Q: What are the sequences?

A: The target, the bacterial toxin RelE: MKAWGVQIGQSAARKLRKLDPQITRELLLYVQGVADSGNPRSKGKPLEGDMAGLWRYRVRDWRVIVLIEDHIITITVIDVGHRSEIYRK

The starting nanobody, numbered sequentially rather than by an antibody scheme: QVQLQESGGGLVQPGGSLRLSCAASGSTSDINSMGWYRQAPGKQRELVAAISNFGRTNYADSVKGRFTISRDNAKNTVYLQMNSLKPEDTAVYYCTARGLYRPRDYWGQGTQVTVSS

Structure prediction before any mutation:
């Protein structure tokens, strides 16, 4: 089983620091759990269009956007957002 | 947009060493990882080594123990130290980078490494 790593991008890190710490821990534990499973695509779905090549996990009403890099066996969290933020566009 | 420039390729005898360099320019803050692929004539391009922004590395089995990838984040440059070179290492070596914005995959033009007596 490959040992997948989790890395947090700077933009995502800033957003995570602004969240309720329990929510942040829940989101990061979820991603680490997927990494530990050895198959980062076992959950979530691919994104399309301008975001093609990225992957999305859903954790309750939150979504976590990641880049999965098989060649380096790494999941990078690039964005997080609450479902209600869709309407802020 | 990211541009990658390889250097350090050449002709070397079996058992010799070469050090490849790849300098990134342009929107380098977008880069999330860098690496090297190689392609010999008539073969598919294959991963050689890769390194993430936090130093995690991955190597092809055929080069483990002989090749070392390293990165100078301040210079946005990745290096491939190739020791104990074999004729089977003969290929064009391509620097690659993975970014967070589209396009996500960046490639250099390649540098030839030839290992021959």
């Amino acid at each position: 089983m490959k040992a997948w790593g989790v890395q947090i991008g700077q933009s995502a890190a800033r957003k995570l620091r602004k969240l309720d710490p329990q929510i942040t821990r829940e989101l990061l534990l979820y991603v680490q759990g997927v990494a530990d499973s050895g198959n980062p695509r076992s959950k979530g779905k691919p994104l399309e269009g301008d975001m093609a090549g990225l992957w999305r996990y859903r954790v309750r009403d939150w979504r976590v956007i990641v880049l999965i890099e098989d060649h380096i066996i790494t999941i990078t969290v690039i964005d997080v957002g609450h479902r209600s933020e869709i309407y802020r566009k | 947009q990211v541009q990658l420039q390889e250097s350090g390729g050449g002709l070397v005898q079996p058992g010799g060493s070469l050090r490849l360099s790849c300098a990134a320019s342009g929107s380098t803050s977008d880069i999330n990882s860098m690496g090297w692929y190689r392609q010999a004539p008539g073969k598919q391009r294959e991963l050689v080594a890769a390194i993430s922004n936090f130093g995690r590395t991955n190597y092809a089995d055929s080069v483990k123990g002989r090749f070392t990838i390293s990165r100078d984040n301040a210079k946005n440059t990745v290096y491939l130290q190739m020791n104990s070179l074999k004729p089977e290492d003969t290929a064009v070596y391509y620097c690659t980078a993975r970014g967070l914005y589209r396009p996500r995959d960046y490639w250099g033009q390649g540098t030839q490494v030839t290992v021959s007596s």

Q: Where is the site?

A: It spans RelE strand residues including Gln7, Leu67, Glu69, Thr74, Thr76 and Ile78, and loop residues including Asp50 to Leu54, His71 and Ile72. All structures and binding effects here are computed, not measured.

Q: The binder's CDR2 residue 51 grazes RelE's Ile72. Does isoleucine 51 to tryptophan tighten or loosen the modelled complex?

A: It loosens it. No reliable pose emerges, perhaps because the bulky ring distorts CDR2.

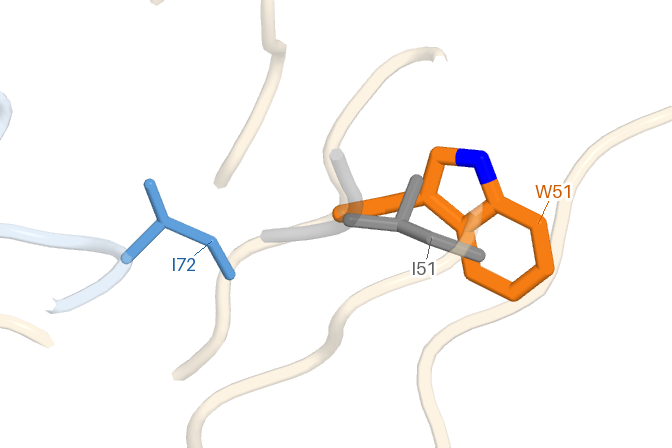
Isoleucine 51 to tryptophan near Ile72, with the old side chain gray, the new orange and target residues blue. These views use one predicted model apiece and draw its polar contacts as dashes; some don't hold up in repeat predictions, and the text doesn't count them.

Q: CDR3's Arg98 rests against target Glu69 and His71. Would arginine 98 to phenylalanine make a stronger or weaker candidate?

A: Neither; predicted binding is similar. The ring keeps only His71, suggesting that positive charge is dispensable here.

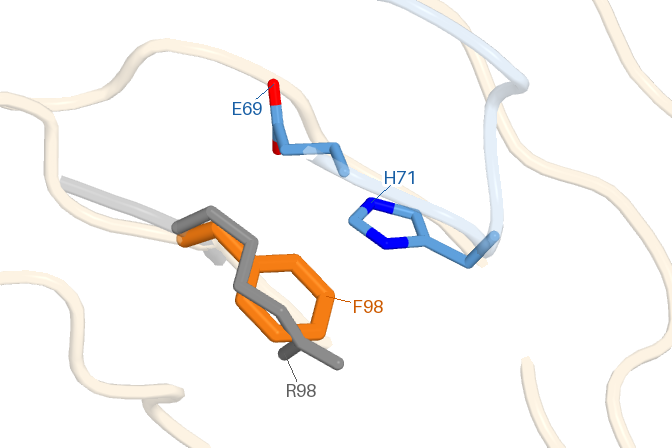
Arginine 98 to phenylalanine, with target Glu69 and His71.

Q: In CDR2, Ser52 brushes target Gln7 and Ile72, and Thr57 brushes Ile72. Could serine 52 to threonine, threonine 57 to histidine and arginine 98 to lysine tighten the hold?

A: Yes, a tighter hold is predicted, making this the best design so far. Thr52 hydrogen-bonds to RelE's Gln7 and packs against it and Ile72, His57 stays peripheral, and Lys98 meets Leu67 and Glu69. Binder Leu100 gains Thr76, while Ser33 loses its His71 bond. Threonine's added methyl may help, but no swap is isolated.

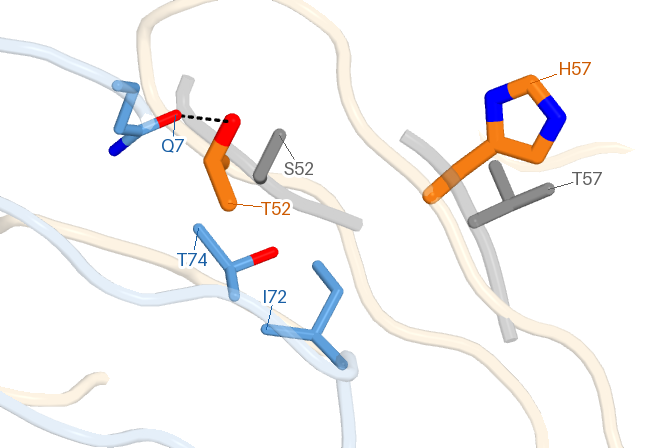
Serine 52 to threonine and threonine 57 to histidine, with target Gln7, Ile72 and Thr74.

Q: CDR2's Asn58 bonds to RelE's His71 backbone and touches Ile72 and Ile73. In CDR3, Tyr101 meets target Ile78, and Pro103 meets Gly53, Leu54 and Leu67. Does combining asparagine 58 to serine, tyrosine 101 to glutamine and proline 103 to aspartate retain, exceed or fall short of the best binding so far?

A: It is predicted to fall far short, with no dependable pose. Shortening a bonding side chain or putting polar groups against greasy ones could be responsible.

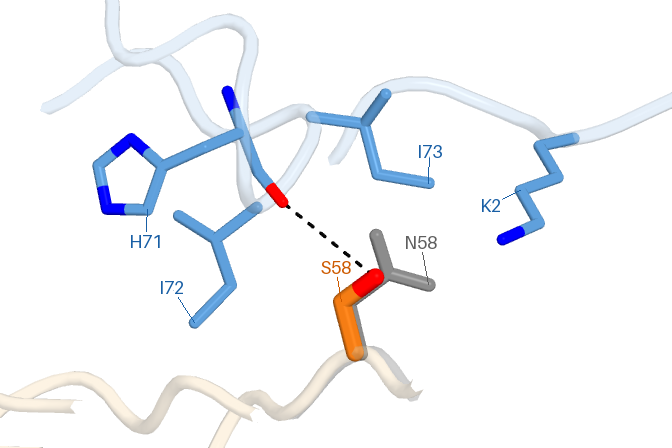
Asparagine 58 to serine, with target His71, Ile72 and Ile73.

Q: CDR2's Phe54 lies against target Gln7. True or false: phenylalanine 54 to glycine boosts affinity.

A: False; predicted affinity drops sharply. Glycine hardly reaches Gln7, and binder Tyr101 loses Ile78. The ring probably supplies packing that bare backbone cannot.

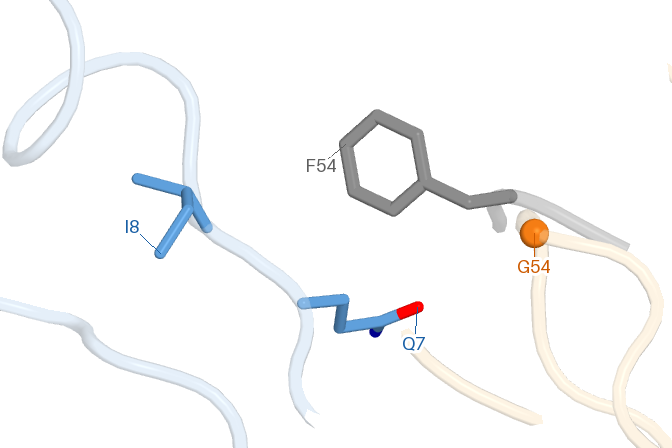
Phenylalanine 54 to glycine, with target Gln7 and Ile8.

Q: CDR3's Leu100 contacts target Leu67, Thr76 and Ile78. Does leucine 100 to isoleucine tighten or loosen the modelled complex?

A: It tightens it, and the swap is kept. Yet Ile100 holds only Ile78, while binder Asn32 loses its Gln7 bond and Tyr101 its Ile78 contact. The contacts don't explain the gain.

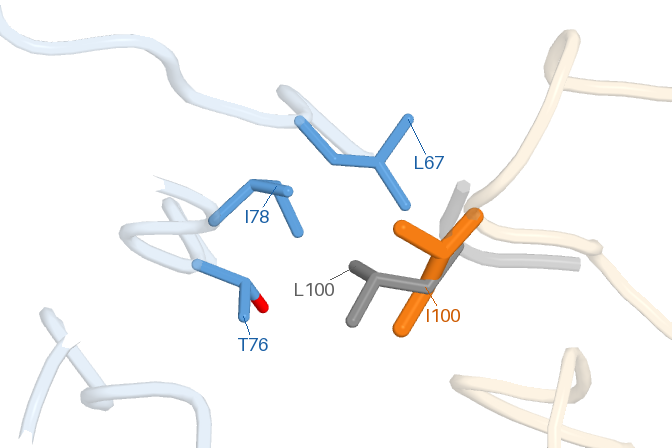
Leucine 100 to isoleucine, with target Leu67, Thr76 and Ile78.

Q: CDR3's Arg102 packs against target Asp50 in a salt bridge. Is the arginine 102 to glutamate variant stronger or weaker?

A: Much weaker, the prediction suggests. Glutamate finds no lasting partner. Losing Asp50 may matter in this version of the loop.

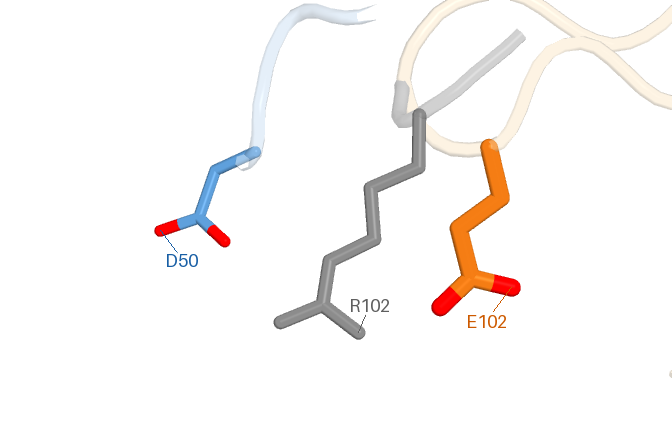
Arginine 102 to glutamate, with target Asp50.

Q: The binder's Tyr101 now lacks steady target contact. Could tyrosine 101 to proline tighten the hold?

A: Yes, in the model, giving a new best design so far. Proline skims RelE's Met51, Leu54 and Ile78, and binder Asn53 gains a hydrogen bond to Gln7. Proline restricts the backbone and may steady CDR3.

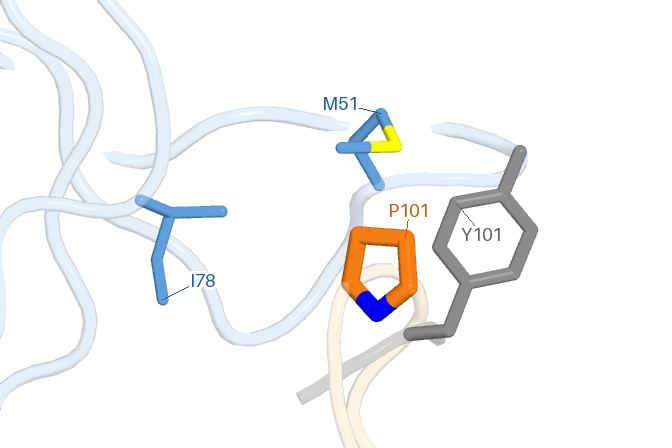
Tyrosine 101 to proline, with target Met51 and Ile78.

Q: Binder Arg102 still pairs with target Asp50. With Pro101 present, does arginine 102 to glutamate retain, exceed or fall short of that design's binding?

A: It retains predicted binding, despite placing negative charge near Asp50. Perhaps the stiffer loop depends less on the bridge. Arginine stays.

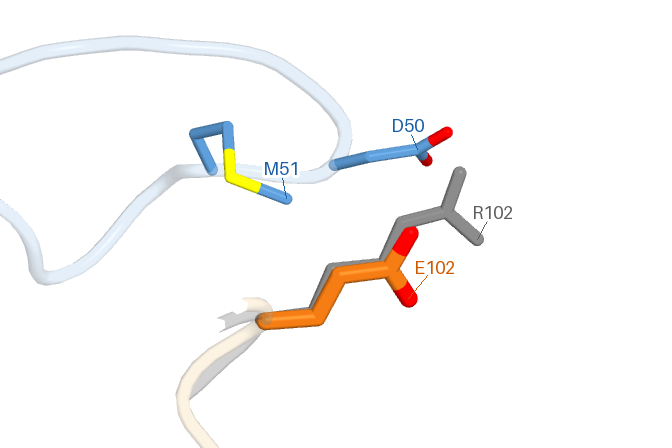
Arginine 102 to glutamate, with target Asp50 and Met51.

Q: CDR2's Ala50 sits against target Ile72. True or false: alanine 50 to phenylalanine raises affinity.

A: False; computed affinity falls steeply. The ring touches His71 and Ile72, but binder Thr52 loses Thr74 and Asn53 its Gln7 bond. The bulk probably displaces CDR2.

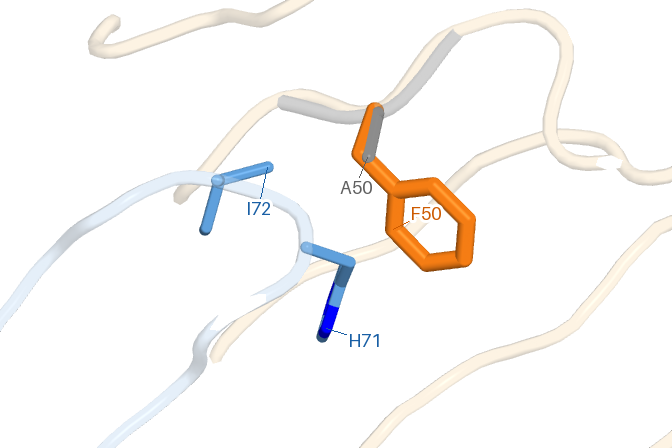
Alanine 50 to phenylalanine, with target His71 and Ile72.

Q: CDR1's Thr28 has no stable target contact. Does threonine 28 to isoleucine tighten or loosen the modelled complex?

A: Neither. Isoleucine also stays clear of RelE, which likely explains it. Binder Lys64 comes near the like-charged target Lys2 without evident cost.

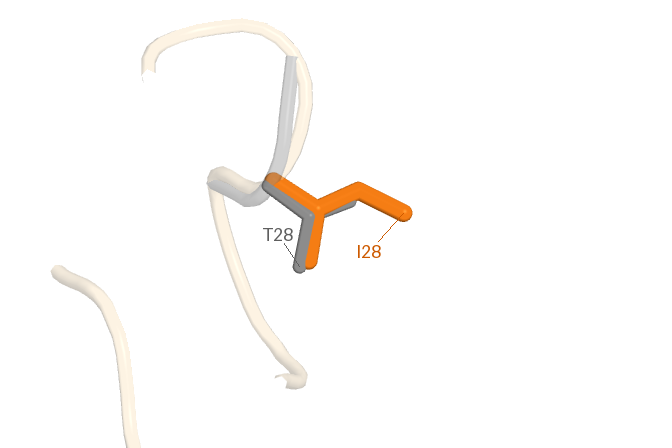
Threonine 28 to isoleucine, with no target residue close enough to draw.

Q: CDR1's Ser33 bonds to RelE's Glu69, Thr52 engages Gln7 and Thr74, and Ile100 touches Ile78. Is a variant with serine 33 to phenylalanine, threonine 52 to histidine and isoleucine 100 to glutamate stronger or weaker?

A: Far weaker by prediction, without a trustworthy pose. Rings may crowd small polar sites, and charge may suit Ile78 poorly, but the causes are inseparable.

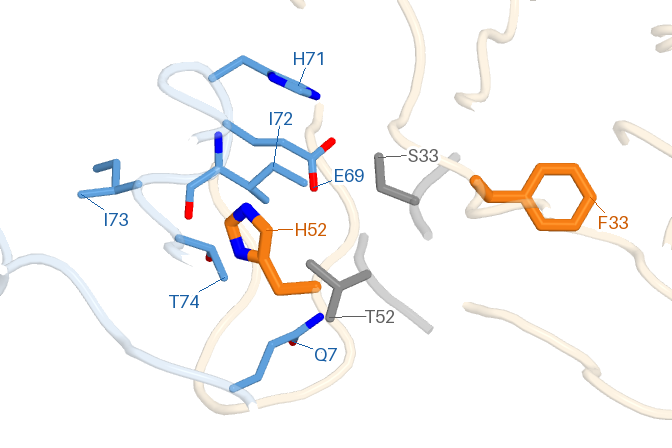
Threonine 52 to histidine and serine 33 to phenylalanine, overlaid on the earlier pose, with target Gln7, Glu69 and Thr74.

Q: Binder Thr52 bonds to RelE's Gln7, His57 grazes Ile72, and Pro103 lies on Gly53 and Leu54. Could threonine 52 to isoleucine, histidine 57 to glutamine and proline 103 to glutamate tighten the hold?

A: No, the predicted hold is far looser and the pose uncertain. Losing threonine's hydroxyl or proline's rigidity could contribute.

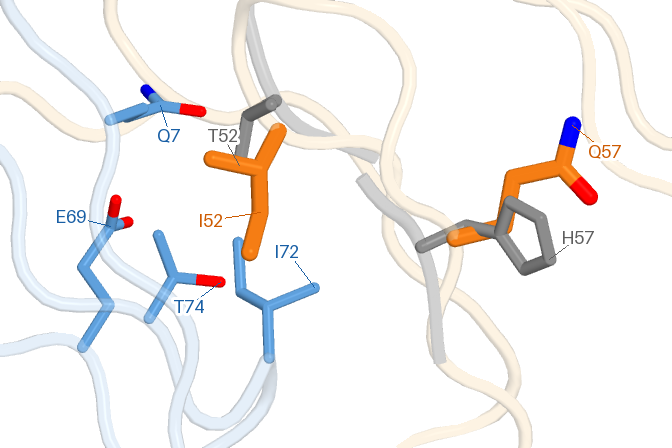
Threonine 52 to isoleucine and histidine 57 to glutamine, overlaid on the earlier pose, with target Gln7, Ile72 and Thr74.

Q: CDR2's Arg56 lies along target Gly5 and Thr74, bonding to Thr74 and the Ile73 backbone. Does arginine 56 to isoleucine, with serine 33 to valine at target Glu69 and proline 103 to alanine at Gly53 and Leu54, retain, exceed or fall short of the best binding so far?

A: It falls far short in the model, with no convincing pose. Neither valine's nor isoleucine's side chain can hydrogen-bond, though losing proline may also matter.

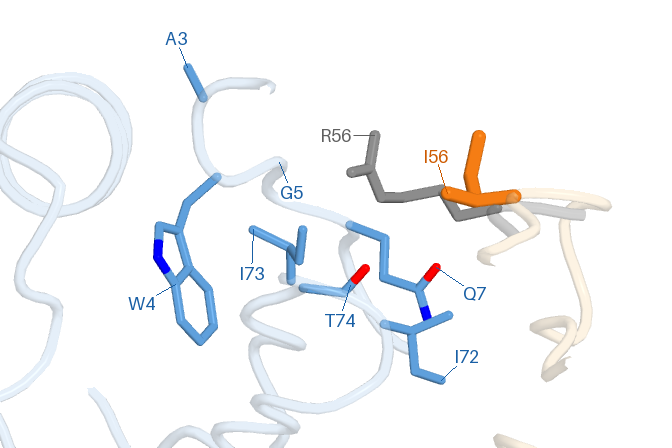
Arginine 56 to isoleucine, overlaid on the earlier pose, with target Gly5, Ile73 and Thr74.

Q: True or false: proline 103 to tyrosine alone, against target Gly53 and Leu54, boosts affinity.

A: False; expected affinity plunges. Tyrosine keeps both and adds Leu67. Binder Ile100 gains Leu67, Lys98 trades it for His71, and Asn53 loses its Gln7 bond. Proline may set the loop's shape.

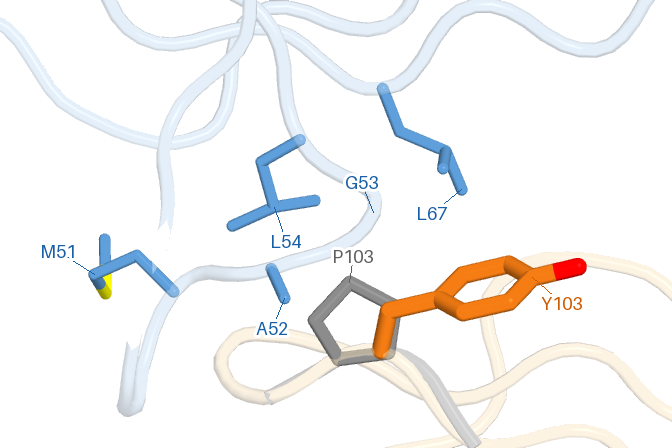
Proline 103 to tyrosine, with target Gly53, Leu54 and Leu67.

Q: Binder Lys98 touches RelE's Leu67 and Glu69, Ile100 touches Ile78, and Pro103 touches Gly53 and Leu54. Do lysine 98 to valine, isoleucine 100 to valine and proline 103 to isoleucine tighten or loosen the modelled complex?

A: They loosen it greatly. Val98 only skims its neighbors, Val100 adds Leu67, and Ile103 keeps proline's partners. Shorter reach at 98 or altered loop shape might explain it.

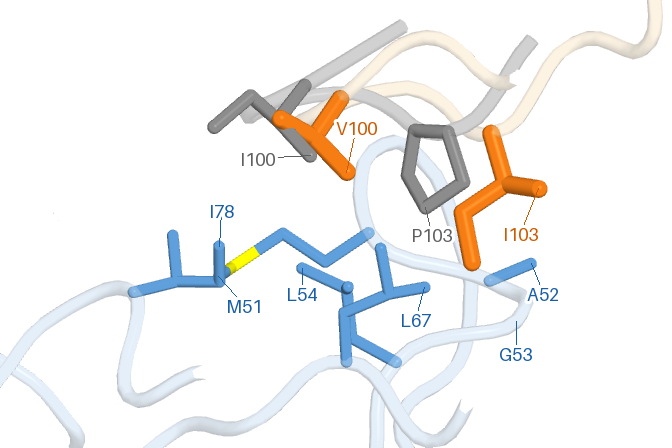
Proline 103 to isoleucine and isoleucine 100 to valine, with target Gly53, Leu54, Leu67 and Ile78.

Q: CDR1's Asn32 bonds to RelE's Glu69 and Thr76 and touches Leu67, CDR2's Asn53 bonds to Gln7, and Arg102 pairs with Asp50. Do asparagine 32 to aspartate, asparagine 53 to glycine and arginine 102 to histidine make a stronger or weaker candidate?

A: Much weaker, as predicted by the model. Asp32 bonds to target Gln7 and Thr76 but faces Glu69's like charge, binder Gly53 loses contact, and His102 bonds to Asp50's backbone. Repulsion and the lost Asn53 bond are plausible causes.

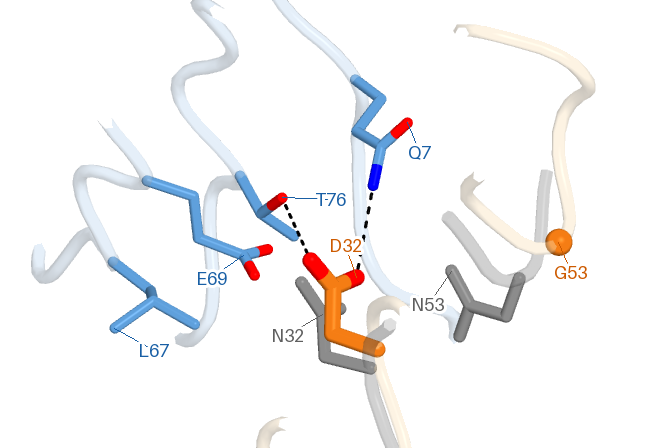
Asparagine 32 to aspartate and asparagine 53 to glycine, with target Gln7, Leu67, Glu69 and Thr76.

Q: Could asparagine 53 to serine alone, at the bond to target Gln7, tighten the hold?

A: No, the computed hold is much looser. Serine seems too short to reach Gln7, and binder Pro103 gaining Leu67 does not compensate.

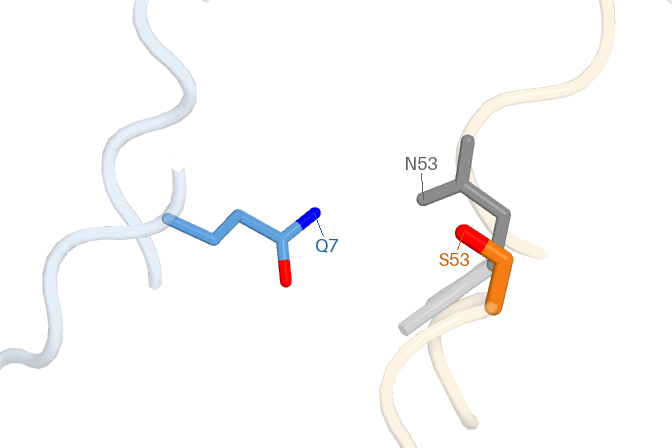
Asparagine 53 to serine, with target Gln7.

Q: Does arginine 102 to leucine, at the salt bridge to target Asp50, retain, exceed or fall short of the best binding so far?

A: It retains predicted binding. Leucine simply leans on Asp50, again suggesting the bridge is optional alongside Pro101.

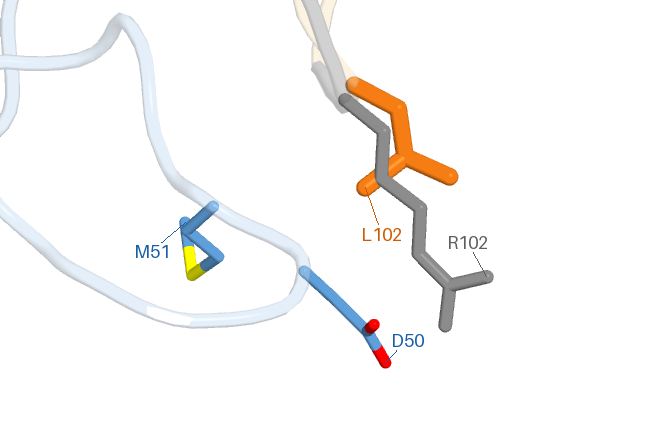
Arginine 102 to leucine, with target Asp50 and Met51.

Q: Which design is best overall?

A: The one carrying Thr52, His57, Lys98, Ile100 and Pro101. It is predicted to bind far better than the start, with a confidently modelled interface: QVQLQESGGGLVQPGGSLRLSCAASGSTSDINSMGWYRQAPGKQRELVAAITNFGRHNYADSVKGRFTISRDNAKNTVYLQMNSLKPEDTAVYYCTAKGIPRPRDYWGQGTQVTVSS

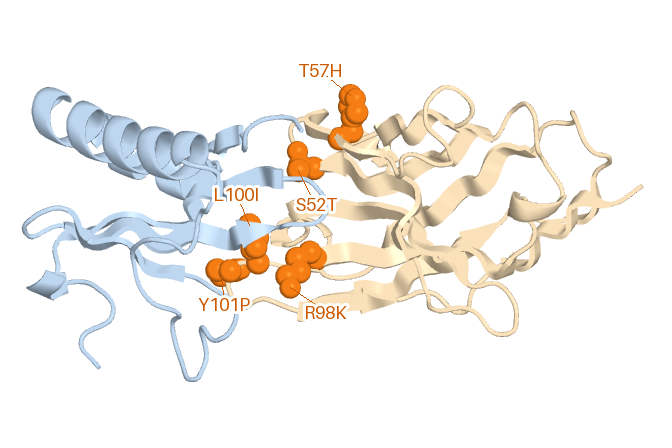
The final complex, with target pale blue, binder pale orange and changed side chains as orange spheres.

Q: What does RelE want from a binder?

A: The predictions favor a CDR2 fitted around target Gln7, with Asn53 hydrogen-bonding, Phe54 packing and a small residue at binder position 50. Binder Thr52, Arg56, Asn58, Asn32 and Ser33 supply further hydrogen bonds, though they are only changed in combinations.

In CDR3, they favor isoleucine at 100 against target Ile78, with prolines at 101 and 103. Position 98 accepts long or aromatic side chains, and 102 tolerates glutamate or leucine once Pro101 is present.

They disfavor bulky rings at binder positions 50, 51 and 103, shrinking 53 or 54, and possibly negative charge beside target Glu69.